Researcher: The target is a peptidylprolyl isomerase from Dickeya: MANTAAALHILVDTEQQATDILAQLEKGADFQQLAKKHSTCPSKRNGGDLGEFRKGDMVPDFDKAVFSCELLKPFGPVKTQFGYHIIKVLYRN

The starting design is an antibody Fv: VH: EVQLVESGGGLVQPGGSLKLSCAASGFDFKYAFINWVRQAPGKGLEWVARIETKVDGYDTYYADSVKDRFTISRDDSKNTAYLQMNNLKTEDTAVYYCARTFPLNPGGFAYWGQGTLVTVSS VL: QTVVTQEPSLTVSPGGTVTLTCGSSTGAVTDKNFANWVQQKPGQAPRGLIGSTNPRFSGTPARFSGSLLGGKAALTLSGVQPEDEAEYYCLLKHGDLWVFGGGTKLTVL

Here is the predicted structure of the unmutated complex.
């Protein structure tokens, strides 16, 4: 039913990098600081912020994760043609 | 709903200039890429230019056919992108469309405006 | 100097199946080319059908499907309807630039 979402993400080159970052997040590390430090996406400059977007706006496997995962809980790794993502969905409408 | 409205087309002589606008609504403009695409009468579609977001450094890209003559820009406070066209040639005659994509889906050309006609003729 | 190649025209009967292809002069088309399919009917603005190889945009009928096939992007129409008669453009990303194919005129007879 949700048609829009807002999310943060961290993009890395390998699954192991994503797994290591997820472990740090589970220990309470700040998502946005890890994005600034590790992400290969330009959104790192805003802490991984992607703003609000519609269902279907992003590539398929990213979109599926954003509209199915638990809100406010880091989720990943998600594989796309860009690499491996860790996603934190802030809200869905 | 997502809307893109092009304006600023018209009749101009070769060597002249025009500035097109693309007014956007229904999405978070500052996080999107804006593209210009044109279609000459009776011809196919041609990608013209893209401007990226602030976090990308507002990087711009152009087709070879318009490079150094056209400049794409944006004003995120106005939800508007622009195409400054200088030293216009008759082969620049076309309907100009704007289209929105995203960094994590640069092939998401889902929404198109209705276009604005530019005619370059003596 | 990248060239994107499509069949100039294809004909299909109502209810039939047709596949349009989109090849690149630089080599095989992959998901990194973000193949896009755009429909245009006479006198109308283009309409996006499929982006990033296979996902349909909102409002695209289920009879349209995108894929990679034999090193090309492909648009398959199953159960073609008369209103599908149109010109179909593919669009591929090469580096930082986008290149349109020449378009396929689909005739439904």
């Amino acid at each position: 039913m949700a048609n829009t979402a807002a999310a943060l993400h961290i993009l890395v080159d390998t699954e192991q990098q994503a797994t290591d970052i997820l472990a740090q997040l589970e220990k309470g590390a700040d998502f946005q600081q890890l994005a600034k430090k590790h992400s290969t996406c330009p959104s790192k400059r805003n802490g991984g912020d992607l703003g609000e977007f519609r269902k279907g706006d992003m590539v398929p496997d990213f979109d599926k994760a954003v509209f199915s995962c638990e809100l406010l809980k880091p989720f990943g790794p998600v594989k796309t043609q860009f690499g491996y993502h860790i996603i934190k969905v802030l809200y869905r409408n | 709903e997502v809307q893109l409205v092009e304006s600023g087309g018209g009749l101009v002589q070769p060597g002249g200039s025009l500035k097109l606008s693309c007014a956007a609504s229904g999405f978070d403009f500052k996080y999107a890429f804006i593209n210009w695409v044109r279609q000459a009468p009776g011809k196919g579609l041609e990608w013209v230019a893209r401007i990226e977001t602030k976090v990308d450094g507002y990087d711009t890209y152009y087709a070879d056919s318009v490079k150094d003559r056209f400049t794409i820009s944006r004003d995120d406070s106005k939800n508007t992108a622009y195409l400054q066209m200088n030293n216009l040639k008759t082969e620049d005659t076309a309907v100009y469309y704007c289209a929105r994509t995203f960094p994590l889906n640069p092939g998401g050309f889902a929404y198109w405006g209705q276009g604005t006609l530019v005619t370059v003729s003596s | 100097q990248t060239v994107v190649t499509q069949e100039p025209s294809l004909t299909v009967s109502p209810g039939g199946t047709v596949t349009l292809t989109c090849g690149s002069s630089t080599g095989a088309v992959t998901d990194k080319n973000f193949a896009n399919w755009v429909q245009q009917k006479p006198g109308q603005a283009p309409r996006g059908l499929i982006g990033s190889t296979n996902p349909r945009f909102s409002g695209t009928p289920a009879r349209f499907s995108g894929s990679l096939l034999g090193g090309k992007a492909a648009l398959t129409l199953s159960g073609v309807q008369p209103e599908d008669e149109a010109e179909y453009y593919c669009l591929l990303k090469h580096g930082d630039l986008w290149v349109f194919g020449g378009g396929t005129k689909l005739t439904v007879l």

How does it sit?

Modeller: Structures and outcomes alike are computed predictions, with no assay behind them. Numbering is sequential along each chain, and binder residues are marked heavy or light.

In CDR-H3, heavy L104 occupies a pocket lined by target H9, L50, M58, F62, F82 and H85, and forms a backbone hydrogen bond with target V59. Heavy R100, F102 and N105 gather around target D57, with the arginine making a salt bridge. Heavy Y31 lies along target D49 to G51, heavy V55 and D56 meet target P42, and heavy V2 touches target R54. Light F34 rests against target Q81 and F82, and light P55 against target P60.

Researcher: With that as the parent sequence, what does heavy L104G do?

Modeller: The mutant is predicted to bind much worse. Glycine has no side chain to fill the largely hydrophobic pocket, which probably explains why no reliable binding arrangement emerges.

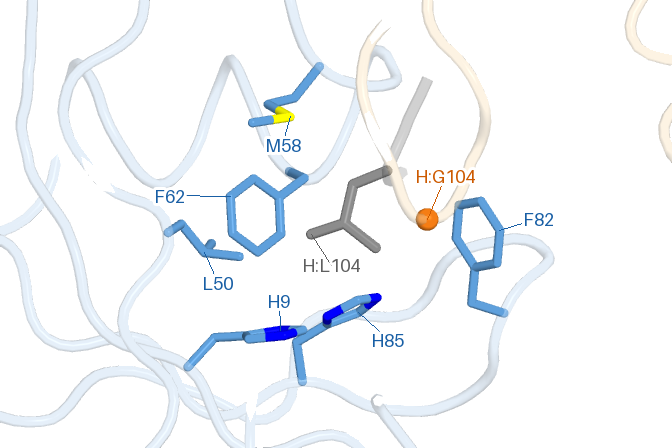
Heavy L104G laid onto the parent pose near target H9, L50, F62 and F82, with the old side chain gray, the new residue orange and target residues blue. These views use one predicted model apiece and draw its polar contacts as dashes; the discussion ignores those that don't recur across predictions.

Researcher: And heavy P106L, in the same loop?

Modeller: Predicted affinity is much lower, and the antibody's placement becomes uncertain. The proline only grazes target F82, so its role may be to hold CDR-H3 in shape.

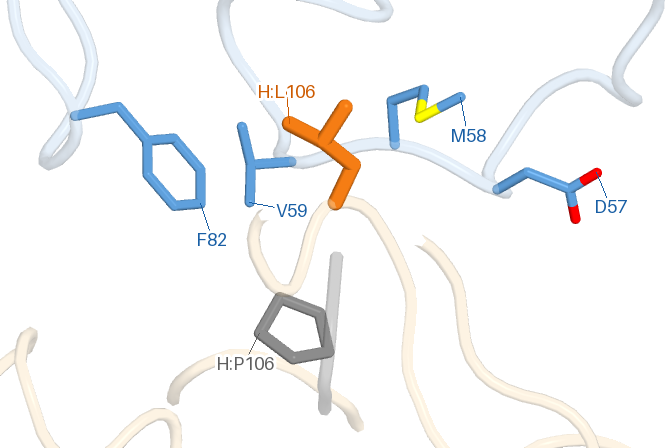
Heavy P106L laid onto the parent pose, with target D57, M58, V59 and F82.

Researcher: What about heavy F102V?

Modeller: The predicted effect is strongly negative. The phenylalanine lies against target D57 and M58, while the mutant has no dependable pose. Valine may be too small to cover that surface.

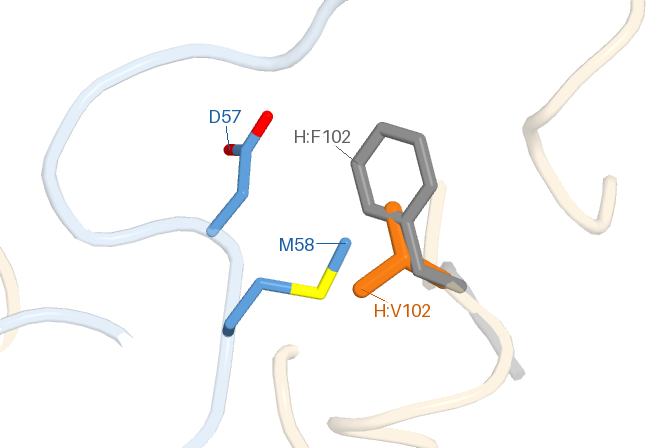
Heavy F102V beside target D57 and M58.

Researcher: How does heavy G57F fare, in CDR-H2?

Modeller: It is predicted to bind far worse and cannot be placed reliably. The glycine makes no consistent target contact, so contacts don't explain this. The loop may need glycine's flexibility or lack room for a ring.

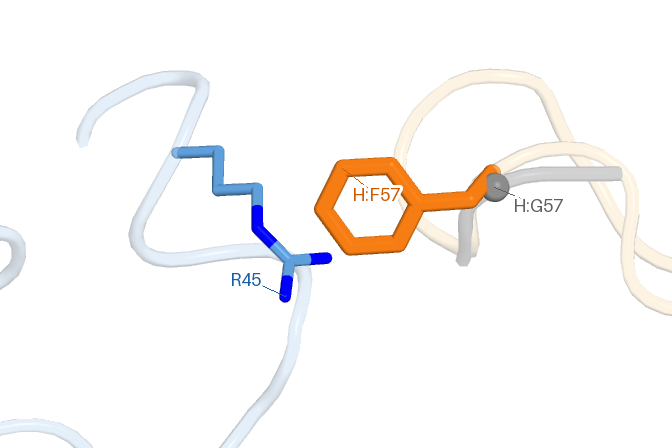
Heavy G57F laid onto the parent pose, with target R45.

Researcher: And next door, heavy D56Q?

Modeller: Predicted affinity is far lower. The aspartate rests on target P42, whereas glutamine leaves the pose unresolved. Either the shorter side chain or its negative charge could matter.

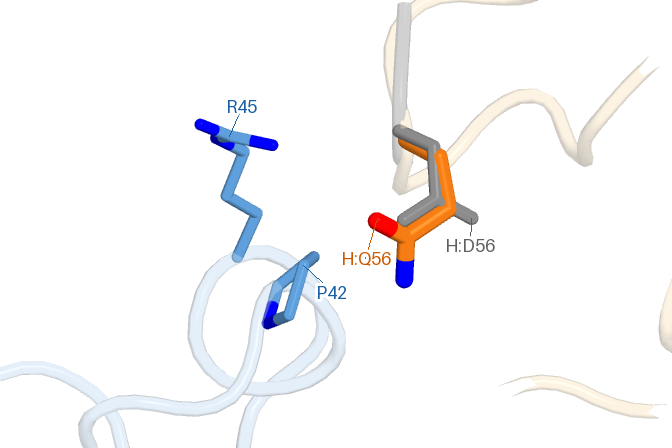
Heavy D56Q laid onto the parent pose, with target P42 and R45.

Researcher: What happens with heavy G26Q, in CDR-H1?

Modeller: The predicted effect is about neutral. Both residues merely brush target R54, which suggests a peripheral position. The parent sequence keeps its glycine.

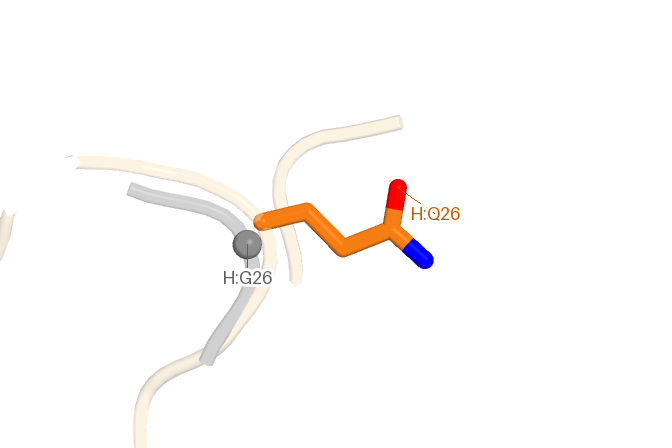
Heavy G26Q, with no target residue close enough to draw.

Researcher: Back in CDR-H3, what about heavy P103E?

Modeller: This mutant is predicted to bind much better and becomes the parent sequence. The proline hardly reaches target F82, but glutamate settles against target P42, and heavy V55 gains packing against target R45. No salt bridge appears for the glutamate, so the benefit may come from reach or a freer backbone.

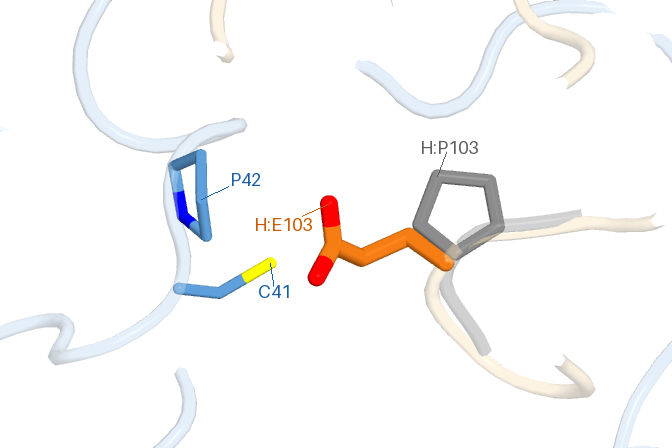
Heavy P103E beside target C41 and P42.

Researcher: On that background, what does heavy L104Q do?

Modeller: Predicted affinity is much lower. Glutamine keeps the backbone bond to target V59 and still touches target H9 and F82, but loses target L50, F62 and H85. Heavy V55 also stops packing against target R45. A polar amide seems poorly suited to this pocket.

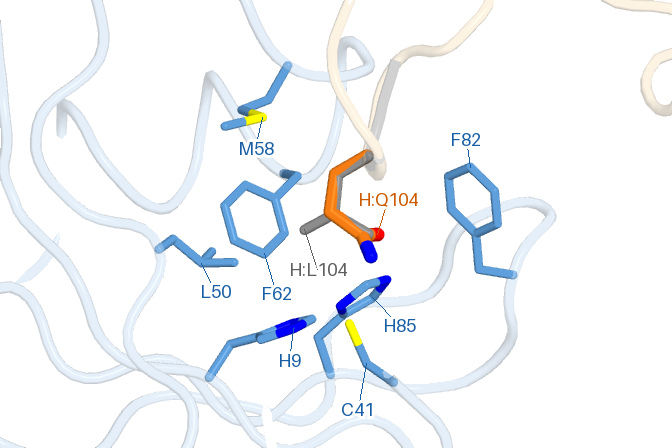
Heavy L104Q among target H9, L50, F62, F82 and H85.

Researcher: And heavy D28T, in CDR-H1?

Modeller: The predicted effect is strongly negative. Like aspartate, threonine hydrogen-bonds to the backbone of target E52, and it adds a backbone-to-backbone bond there and contact with target G51. Those gains don't explain the result, though losing the charge might.

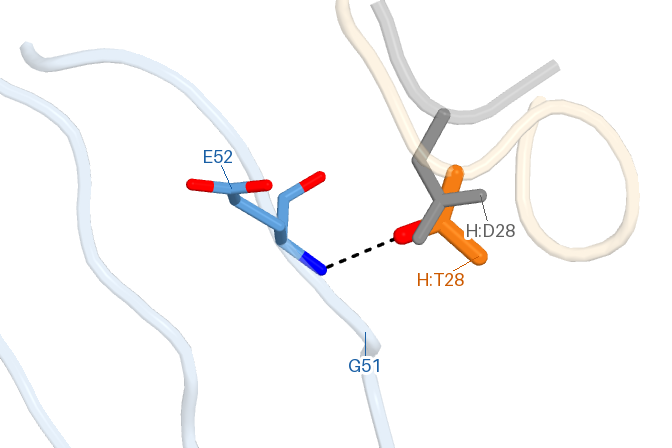
Heavy D28T beside target G51 and E52.

Researcher: How about heavy Y31L, further along that loop?

Modeller: It is predicted to bind much worse, with no trustworthy pose. Tyrosine lies along target D49, L50 and G51 and hydrogen-bonds to that aspartate. Leucine offers neither a flat ring nor a hydroxyl, and both plausibly help.

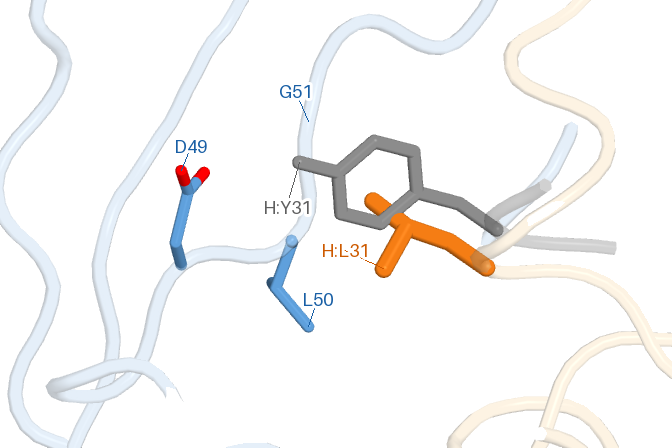
Heavy Y31L beside target D49, L50 and G51.

Researcher: What does heavy N105R do?

Modeller: Predicted affinity is far lower. The asparagine hydrogen-bonds to the backbone of target D57 and nestles against target D57 to V59. With arginine the placement is uncertain, perhaps because a long, charged side chain cannot reproduce that close fit.

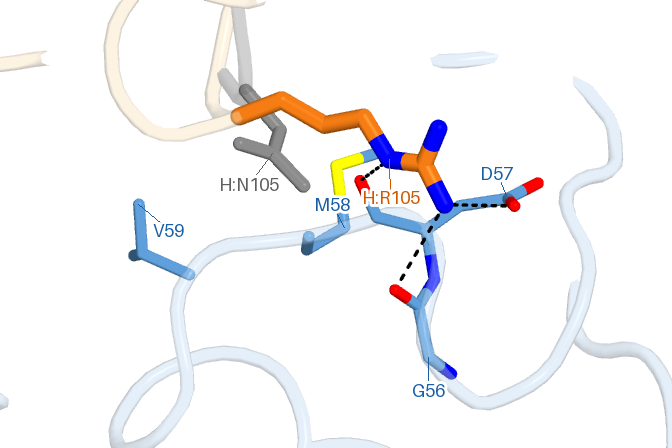
Heavy N105R with target G56, D57, M58 and V59.

Researcher: And heavy L104I?

Modeller: The mutant is predicted to bind far worse. Leucine's pocket contacts give way to an unreliable pose. Isoleucine is similarly hydrophobic but branches nearer the backbone, so the pocket appears to select for shape too.

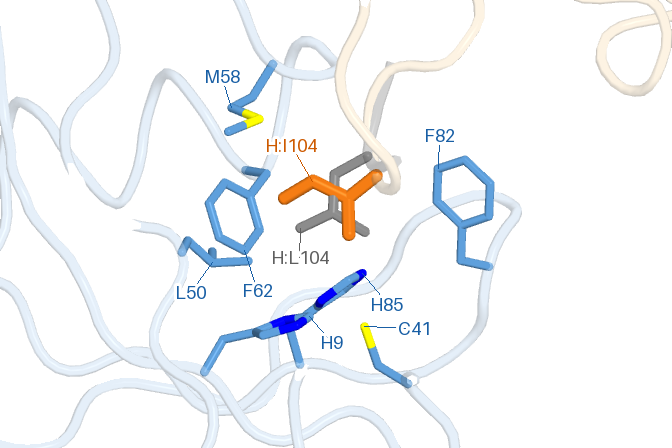
Heavy L104I among target H9, L50, F62, F82 and H85.

Researcher: What about heavy F102I?

Modeller: The predicted effect is strongly negative. Isoleucine still meets target D57 and M58, and heavy L104 gains contact with that methionine, but heavy V2 loses its packing against target R54, as does heavy V55 against target R45. Together with the valine mutant, this suggests that the aromatic ring helps seat the antibody.

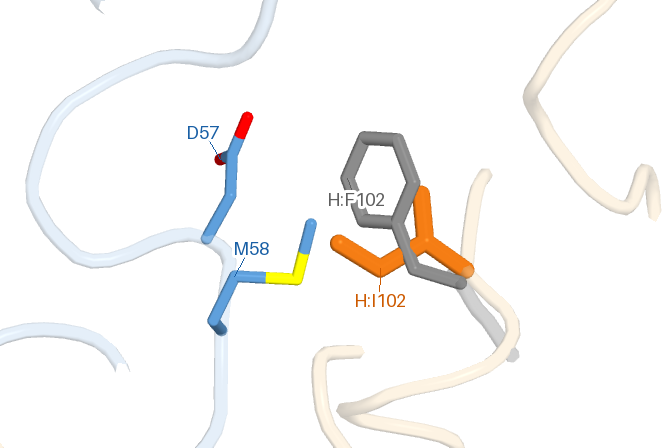
Heavy F102I beside target D57 and M58.

Researcher: How does light P55S fare, in CDR-L2?

Modeller: Predicted affinity is higher, and the change joins heavy P103E in the parent sequence. Both residues rest against target P60, so the contacts offer no clear reason. Serine may let the loop relax.

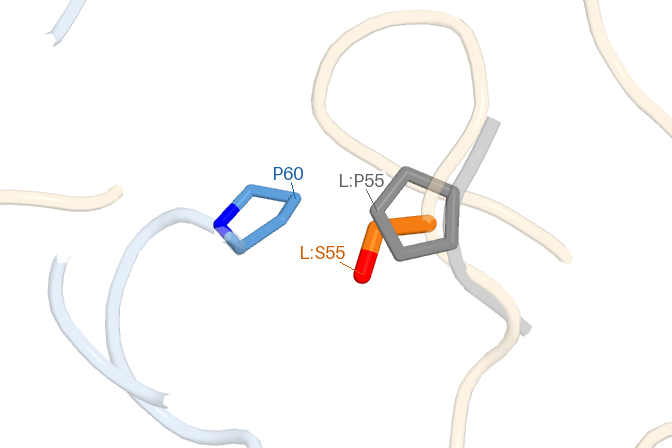
Light P55S beside target P60.

Researcher: And light W98M, in CDR-L3?

Modeller: It is predicted to bind better and is also carried forward. Neither residue touches the target consistently. Elsewhere, light D31 gains a backbone hydrogen bond to target Q81 and light F34 reaches target V59, while packing is lost between heavy N105 and target D57 and between heavy P106 and target F82. The smaller side chain may act indirectly, letting neighbouring loops resettle.

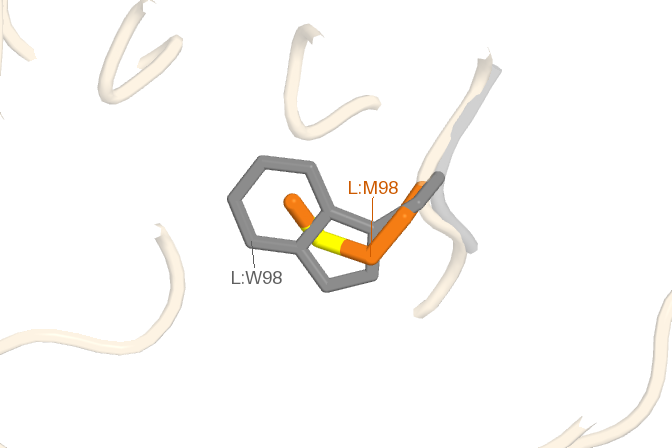
Light W98M, with no target residue near enough to show.

Researcher: What does light F34L do, in CDR-L1?

Modeller: The predicted effect is negative. Phenylalanine presses against target V59, Q81 and F82, whereas leucine only skims them. The patch seems to need the ring's reach and breadth.

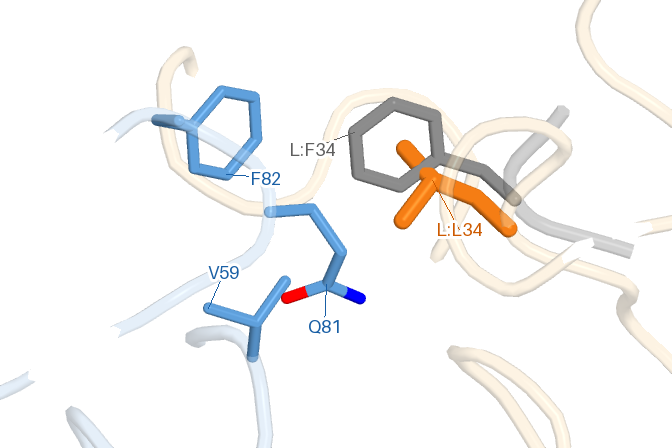
Light F34L with target V59, Q81 and F82.

Researcher: What about heavy V55W, in CDR-H2?

Modeller: Predicted affinity is about unchanged, so valine stays. Tryptophan keeps the backbone hydrogen bond and packing with target R45, and trades target P42 for N46. That exchange may roughly balance.

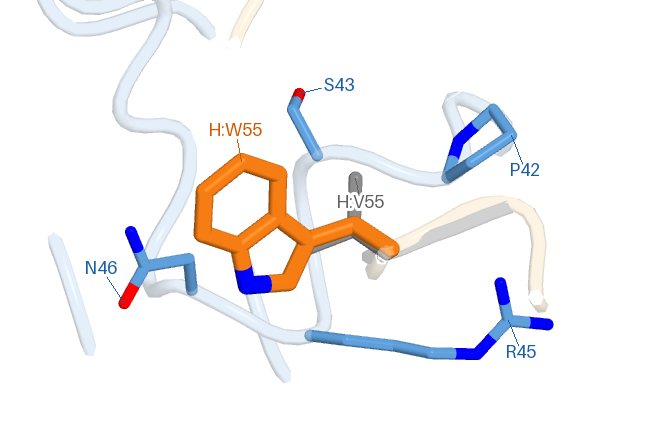
Heavy V55W with target P42, S43, R45 and N46.

Researcher: And heavy Y31W?

Modeller: This mutant is predicted to bind worse. Tryptophan still covers target D49 to G51 but lacks the hydrogen bond to the aspartate. Heavy R100 also comes close to the like-charged target R54, and heavy V55 loses packing against target R45. Given the larger predicted loss with leucine, a ring probably does part of tyrosine's job.

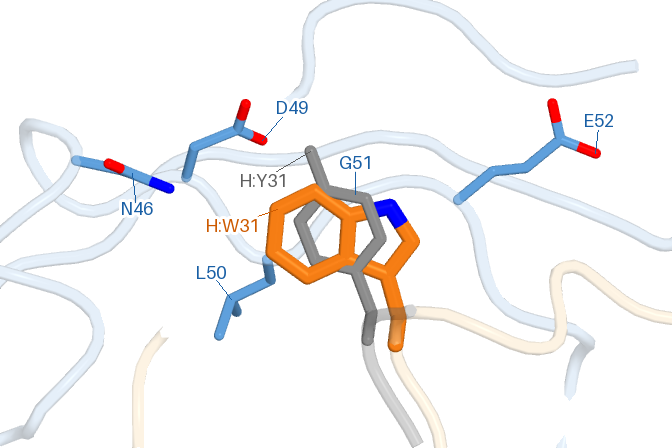
Heavy Y31W with target N46, D49, L50, G51 and E52.

Researcher: Which design ranks highest overall?

Modeller: The one combining heavy P103E, light P55S and light W98M: VH: EVQLVESGGGLVQPGGSLKLSCAASGFDFKYAFINWVRQAPGKGLEWVARIETKVDGYDTYYADSVKDRFTISRDDSKNTAYLQMNNLKTEDTAVYYCARTFELNPGGFAYWGQGTLVTVSS VL: QTVVTQEPSLTVSPGGTVTLTCGSSTGAVTDKNFANWVQQKPGQAPRGLIGSTNSRFSGTPARFSGSLLGGKAALTLSGVQPEDEAEYYCLLKHGDLMVFGGGTKLTVL

It is predicted to bind much better than the start. Its interface is confidently modelled and also includes light S52, which touches target P60 and hydrogen-bonds to target Q81.

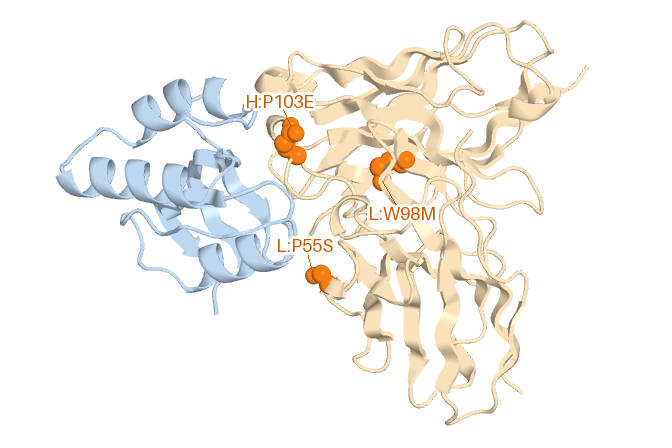
The whole final complex, with the target pale blue, the binder pale orange and side chains that differ from the start as orange spheres.

Researcher: So what does this target want from a binder?

Modeller: The predictions favor leucine at heavy 104, filling the hydrophobic pocket while its backbone bonds to target V59. Around it they favor phenylalanine at heavy 102 and light 34 for broad packing, tyrosine at heavy 31 to cover and hydrogen-bond target D49, and a compact asparagine at heavy 105 to bond to the backbone of target D57.

They also prefer glutamate at heavy 103, serine at light 55 and methionine at light 98, while heavy 26 and heavy 55 tolerate the larger residues tried. They argue against shrinking or reshaping the pocket leucine, making it polar, or swapping the contacting aromatic rings for aliphatic side chains. Heavy D28, D56, G57 and P106 are also best kept, since the change tried at each carries a large predicted cost despite little direct contact with the target.